Minibinder design against a YdhG-like domain-containing protein

The target is a YdhG-like domain-containing protein: MTAAAKPATIDEYIARLDEPAAARMRELRAVARETVPEADEAMKWGAPAFVHPRGTILFVCSAHRRHANVTFTPSTREAFAEELAAFETGKGSVKLPYVAPVPVPLLRRMITHRLREFEDEGVNWM

The starting binder: STAADRRRYQETFEVYLGHIGDETEPSVDNFAQMLQQALPLSRRRAVRIARRLVRRYLRRKRAAQ

In silico complex, binder last:
Amino acid sequence: MTAAAKPATIDEYIARLDEPAAARMRELRAVARETVPEADEAMKWGAPAFVHPRGTILFVCSAHRRHANVTFTPSTREAFAEELAAFETGKGSVKLPYVAPVPVPLLRRMITHRLREFEDEGVNWM
Amino acid sequence: STAADRRRYQETFEVYLGHIGDETEPSVDNFAQMLQQALPLSRRRAVRIARRLVRRYLRRKRAAQ
């Protein structure tokens, strides 16, 4: 078996994951598709990305051992600081432990905020 | 580059580190890709910046052990 090439598609990325990571990533992809059906799917920085038709990255998801990360612009993450108080966060990221449900309404609002900051205010990735 | 540019490079690196998590070592190529998404940089320049920041981070991490 040759050394594994980087996955070229979100399907390939998910296919390499064990559960519960694979299910979590499918769930996050479904939220993205529902919230921004016009977004293109891509691989960015080694992980699934959802890209505006005009080319800016909206957000990225990555699978880790005990949680997924969803990574937004710092401006989007900061806009939800109070609502994210119970979550572990980074500068642009939110950890979503596999043992807890995805906070779908909150995530949808964050995705929508990121979309609006690009379309209405011209905020590109970062 | 200006001080504002260097600040943007470092902020972008912090976002990248959050993205990959504590258990994944940073990749120069992947971080260079993020730099190019965030800033108007050529690939060659983005790779040079990424190499410098990743090397510095790894040196500091080893020294703290």
């Amino acid at each position: 078996m040759t050394a594994a090439a980087k996955p070229a598609t979100i399907d390939e990325y998910i296919a390499r994951l064990d559960e519960p990571a694979a299910a979590r990533m499918r769930e996050l992809r479904a939220v993205a598709r529902e919230t921004v059906p016009e977004a293109d799917e891509a691989m960015k920085w080694g992980a699934p990305a959802f890209v505006h038709p005009r080319g800016t990255i909206l957000f990225v998801c990555s699978a880790h051992r005990r949680h997924a990360n969803v990574t937004f612009t710092p401006s989007t993450r900061e806009a939800f600081a109070e609502e994210l108080a119970a979550f572990e966060t980074g500068k642009g990221s939110v950890k979503l432990p596999y043992v807890a449900p995805v906070p779908v309404p909150l995530l949808r609002r964050m995705i929508t905020h990121r979309l609006r900051e690009f379309e209405d205010e011209g905020v590109n990735w970062m | 580059s200006t001080a504002a540019d260097r600040r943007r490079y470092q902020e972008t690196f912090e976002v990248y580190l959050g993205h990959i998590g504590d258990e994944t070592e940073p990749s120069v190529d992947n971080f260079a890709q993020m730099l190019q998404q965030a800033l108007p940089l050529s690939r060659r320049r983005a790779v040079r910046i990424a190499r410098r920041l990743v090397r510095r981070y790894l040196r500091r991490k080893r020294a703290a052990q």

All structures and effects on binding described here are a prediction model's estimates, not measurements.

The first variant makes the edit Asn30Arg in the binder's second helix and ranks worse than the start, which remains the baseline. Arginine keeps the packing on target Trp45 and adds Gly46, but its positive charge lies near target Lys6, a likely source of repulsion.

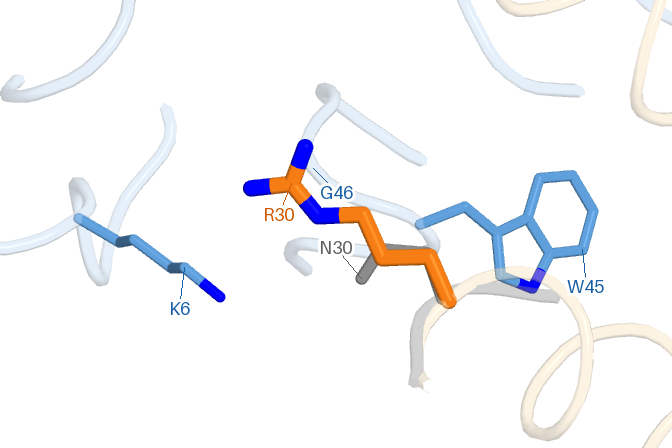
Asn30Arg, with the old side chain in gray, the new one in orange, and target Lys6, Trp45 and Gly46 in blue. Each close-up shows one of several predicted models, with close polar atoms joined by dashes; the text goes by what most predictions agree on, which may be fewer bonds.

With Asp29Phe, also in helix 2, predicted affinity falls. Neither side chain holds a consistent contact with the target, and binder His19 even gains packing on target Val60, so the contacts do not explain the loss.

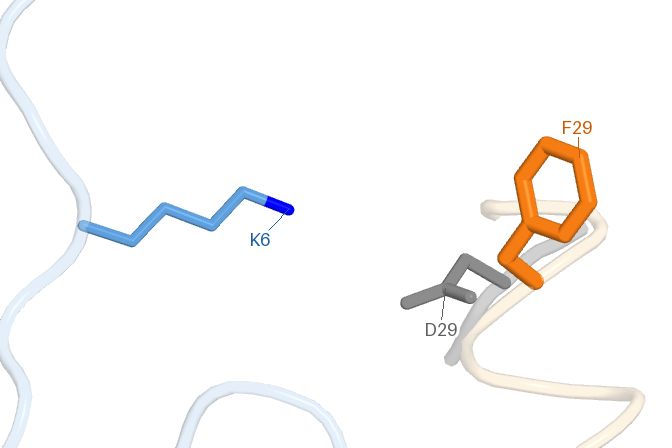
Asp29Phe, shown with target Lys6.

Pairing Glu23Met in the loop after helix 1 with Ala38Leu in helix 2 improves the modelled interface. Position 23 gives up its salt bridge to target Arg65, and binder Asn30 and Gln33 let go of target Trp45. However, where Ala38 touched target Met126, the larger leucine reaches Trp45 and Trp125. This hydrophobic packing may outweigh the losses, although neither edit is tested alone. Both enter the baseline.

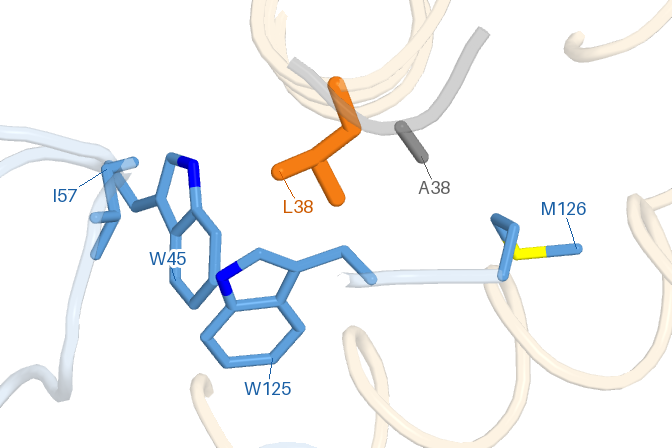
Ala38Leu among target Trp45, Ile57, Trp125 and Met126.

Thr12Glu in helix 1 and Leu39Gly in the loop after helix 2 together rank far worse. Both original residues rest against target Met126, and the variant cannot be placed reliably. Adding a charge and removing a side chain plausibly spoils this nonpolar patch.

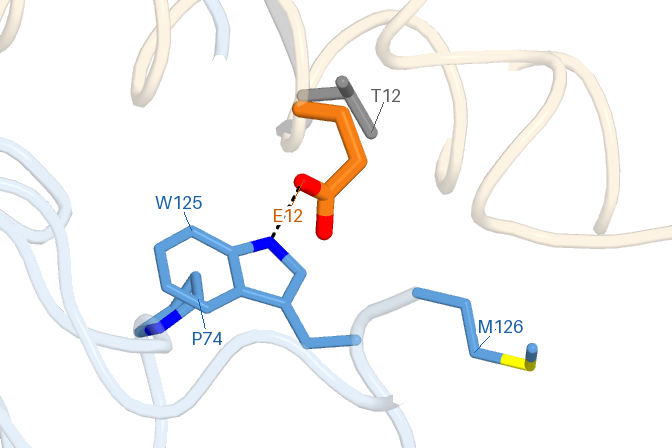
Thr12Glu with target Pro74, Trp125 and Met126.

His19Tyr, in helix 1, makes predicted affinity fall sharply. The histidine packs against target Trp45 and hydrogen-bonds to its backbone, while its own backbone bonds to target Ser62, His64 and Asn69. With tyrosine the binding geometry is uncertain, perhaps because the larger ring is hard to accommodate.

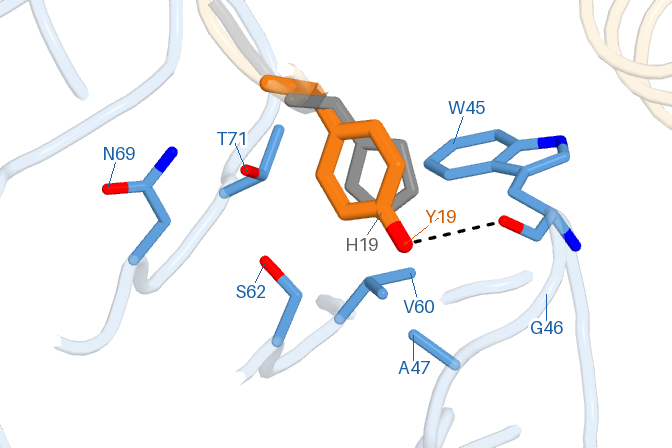
His19Tyr with target Trp45, Val60, Ser62, Asn69 and Thr71.

The helix 1 pair Glu11Asp and Val15Ala is computed to be strongly unfavorable. In the baseline both positions lie against target Pro74 and Lys91, and Glu11 forms a salt bridge with that lysine. Shortening both may leave too little packing, but there is no dependable model of the complex to confirm it.

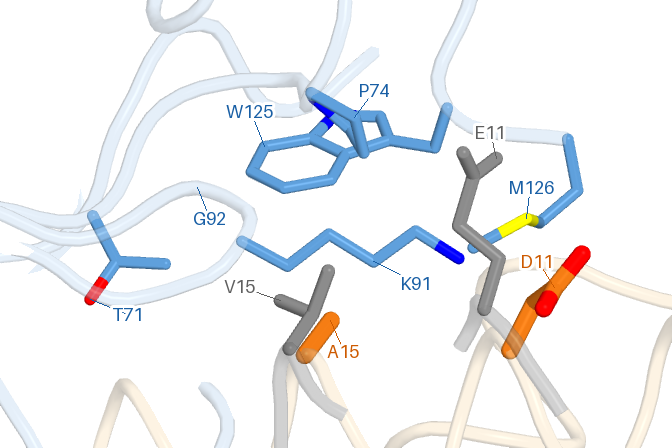
Glu11Asp and Val15Ala with target Pro74, Lys91 and Trp125.

Combining His19Tyr with Leu39Gln ranks far below the baseline. Here tyrosine keeps the bond to target Trp45 and presses against Ala47, Val60 and Ser62 as well, while glutamine touches target Met126 as leucine did. The backbone bond to target Ser62 is lost, which suggests that the bulkier ring disturbs how the helix sits.

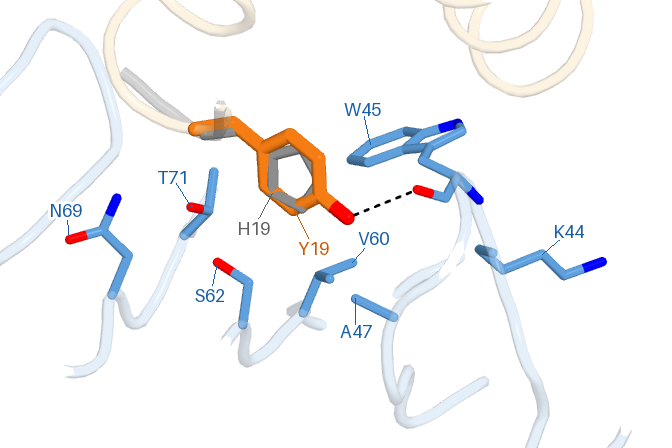
His19Tyr with target Trp45, Ala47, Val60 and Ser62.

With Arg8Phe in helix 1 and Gln37Met in helix 2, predicted affinity decreases steeply. In the baseline Arg8 leans on target Met126, and Gln37 makes a hydrogen bond to target Trp45 that methionine is poorly suited to replace. The variant's placement is doubtful, and either edit could be responsible.

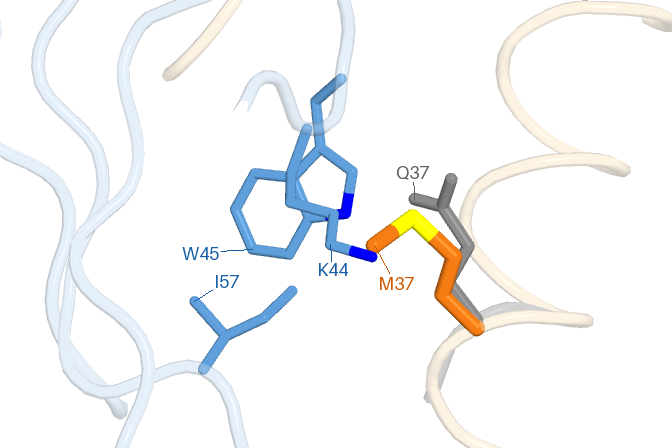
Gln37Met, laid onto the baseline's pose, with target Lys44, Trp45 and Ile57.

Glu11Asp with Leu38Met ranks worse. Aspartate retains the salt bridge to target Lys91 but no longer reaches Pro74, while methionine keeps both target tryptophans and adds Met126. Elsewhere on the binder, His19 and Asn30 gain packing and Arg8 and Glu14 lose it. A looser hold along that stretch of helix 1 may account for the result.

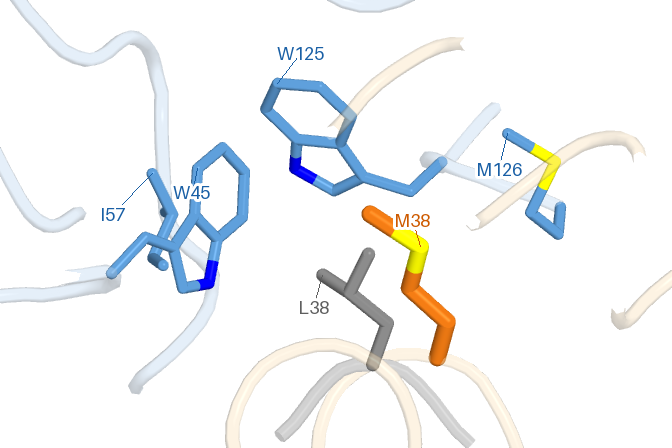
Leu38Met with target Trp45, Ile57, Trp125 and Met126.

Glu11Arg and Thr12Ala leave predicted affinity about unchanged, and the baseline stays. Arginine keeps target Pro74 but loses Lys91. Alanine still touches target Met126, now joined by binder Leu38. The salt bridge therefore appears dispensable, at least in this pairing.

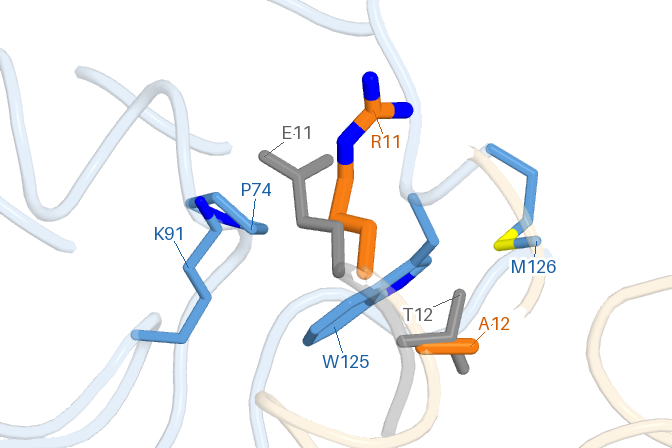
Glu11Arg and Thr12Ala with target Pro74, Lys91, Trp125 and Met126.

Under Arg8Tyr and Leu38Thr the modelled interface deteriorates badly. No trustworthy placement emerges, so the new contacts are unknown. Threonine is smaller and more polar than leucine and probably cannot span target Trp45 and Trp125, though replacing the arginine beside target Met126 may also contribute.

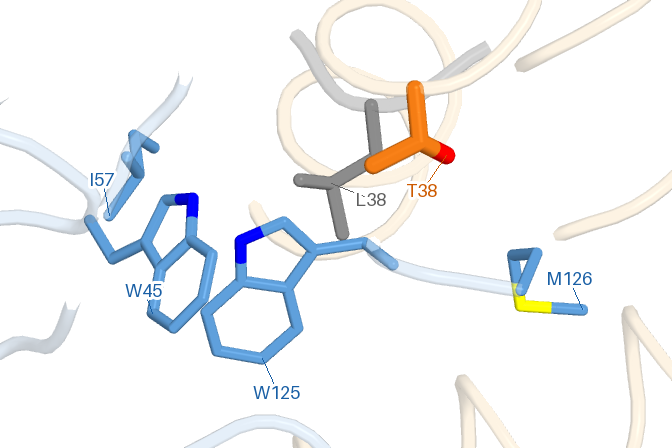
Leu38Thr, laid onto the baseline's pose, with target Trp45, Ile57, Trp125 and Met126.

The variant carrying His19Met and Leu39Trp ranks far worse. Methionine gives up the hydrogen bond to target Trp45 but still lies against it, adds Val60 and Thr71, and keeps the backbone bonds. Tryptophan meets target Met126 as leucine did. Elsewhere, binder Gly18 gains a bond to target Ser93, but binder Arg8, Glu11 and Asp22 part from target Met126, Pro74 and Lys95, respectively. The bulky tryptophan may be shifting the binder.

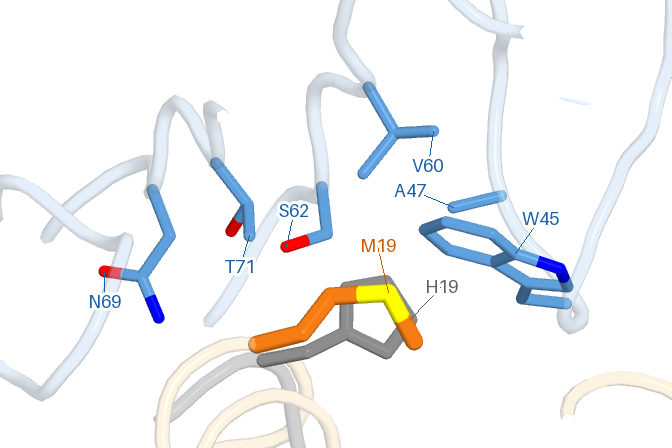
His19Met with target Trp45, Val60, Ser62, Asn69 and Thr71.

With Met23Asp and Gln37Asp, predicted affinity rises. Asp23 grazes target His64 and Arg65, where methionine had no lasting contact. Asp37 preserves the hydrogen bond to target Trp45 and adds packing on Ile57. Binder His19 gains target Val60 and Thr71, and binder Asn30 returns to Trp45, though Glu11 loses its salt bridge and its contact with target Pro74. The benefit may come from this broader resettling, and both edits are carried forward.

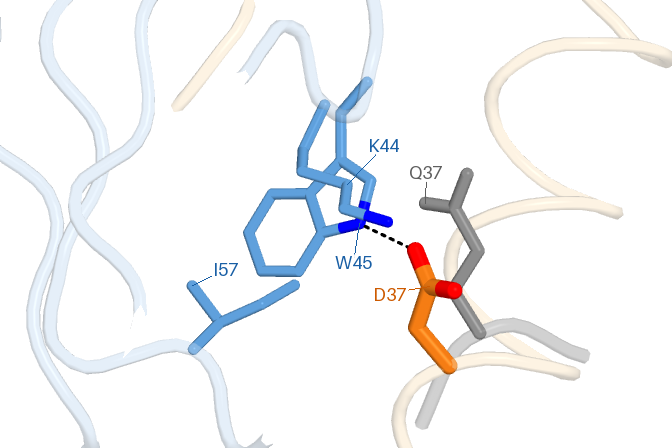
Gln37Asp with target Lys44, Trp45 and Ile57.

Gly18Ser in helix 1, together with the reversion Asp37Gln, is computed to be unfavorable. Serine keeps the backbone bond to target Asn69, touches Gly90 and Lys91, and adds hydrogen bonds to Lys91 and Ser93. Glutamine still bonds to target Trp45 but leaves Ile57, while binder Asn30 and Gln33 lose contacts with Trp45 and binder Leu38 loses target Met126. The losses along helix 2 seem to outweigh the new bonds, and either edit could cause them.

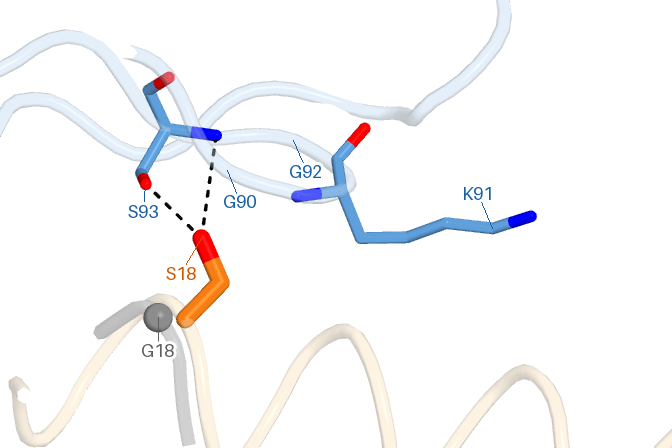
Gly18Ser with target Gly90, Lys91, Gly92 and Ser93.

With His19Met alone, predicted affinity increases, and the edit joins the baseline. Methionine keeps histidine's packing against target Trp45, Val60 and Thr71 and the backbone bonds to Ser62, His64 and Asn69, losing only the hydrogen bond to Trp45. A flexible, nonpolar side chain presumably fits this pocket well enough to compensate. This points to Leu39Trp as the likelier problem in the earlier pairing, although the baseline has changed since.

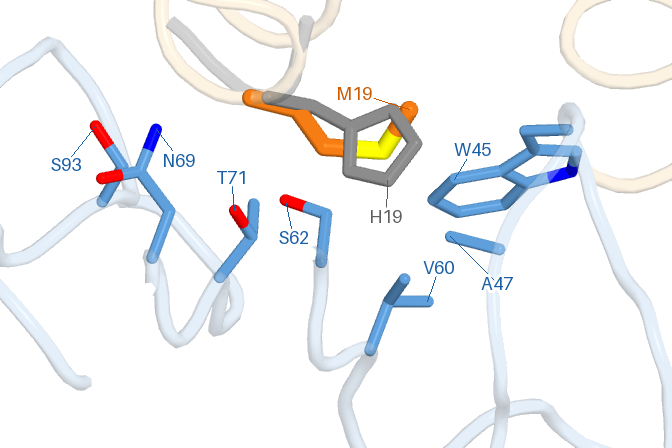
His19Met with target Trp45, Val60, Ser62, Asn69, Thr71 and Ser93.

Leu38Lys with Leu39Gly ranks far worse. Lysine stays against target Met126 but loses Trp45 and Trp125, and glycine gives up leucine's faint contact with Met126. Binder Asp23 also loses its bond to the backbone of target Arg65. A charged side chain likely suits the tryptophan patch poorly, and glycine may loosen the loop.

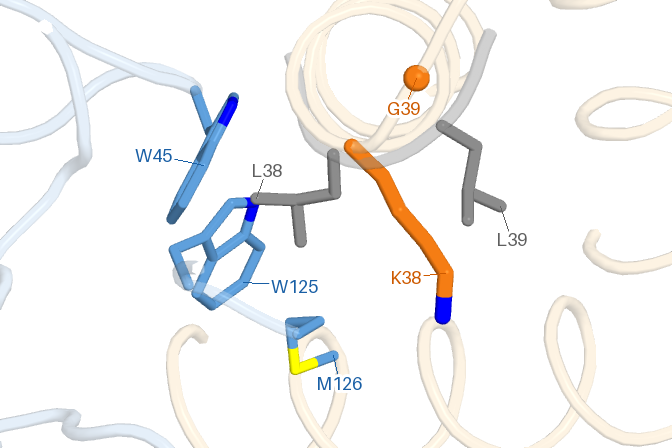
Leu38Lys and Leu39Gly with target Trp45, Trp125 and Met126.

The best design ranks far better than the start and differs from it by His19Met, Glu23Asp, Gln37Asp and Ala38Leu: STAADRRRYQETFEVYLGMIGDDTEPSVDNFAQMLQDLLPLSRRRAVRIARRLVRRYLRRKRAAQ

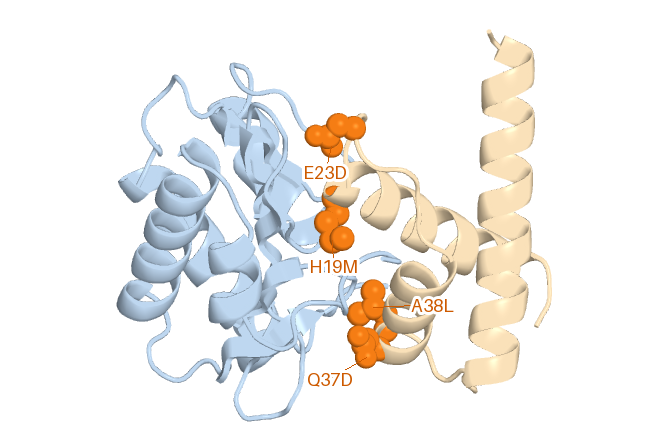
The final complex, with the target in pale blue, the binder in pale orange, and the side chains that differ from the start as orange spheres.

The predictions favor a binder that surrounds target Trp45 from both helices. At binder position 19 they prefer methionine to histidine, lying against target Trp45, Val60 and Thr71, while the backbone of positions 18 to 20 bonds to target Ser62, His64, Asn69 and Ser93. At position 38 they favor leucine, spanning target Trp45, Trp125 and Met126. Binder Asn30, Gln33, Met34 and a hydrogen-bond acceptor at 37 complete the contacts around Trp45. Aspartates at 37 and 23 are favored as a pair, the latter beside target His64 and Arg65. Binder Val15 supplies nonpolar packing against target Pro74 and Lys91, whereas the salt bridge from position 11 appears optional.

The predictions disfavor tyrosine at 19, arginine at 30 near target Lys6, and phenylalanine at 29. On the evidence of paired edits only, they also argue against polar or charged residues at 38, aromatics at 8, alanine at 15, serine at 18, and replacing Leu39 with glycine, glutamine or tryptophan.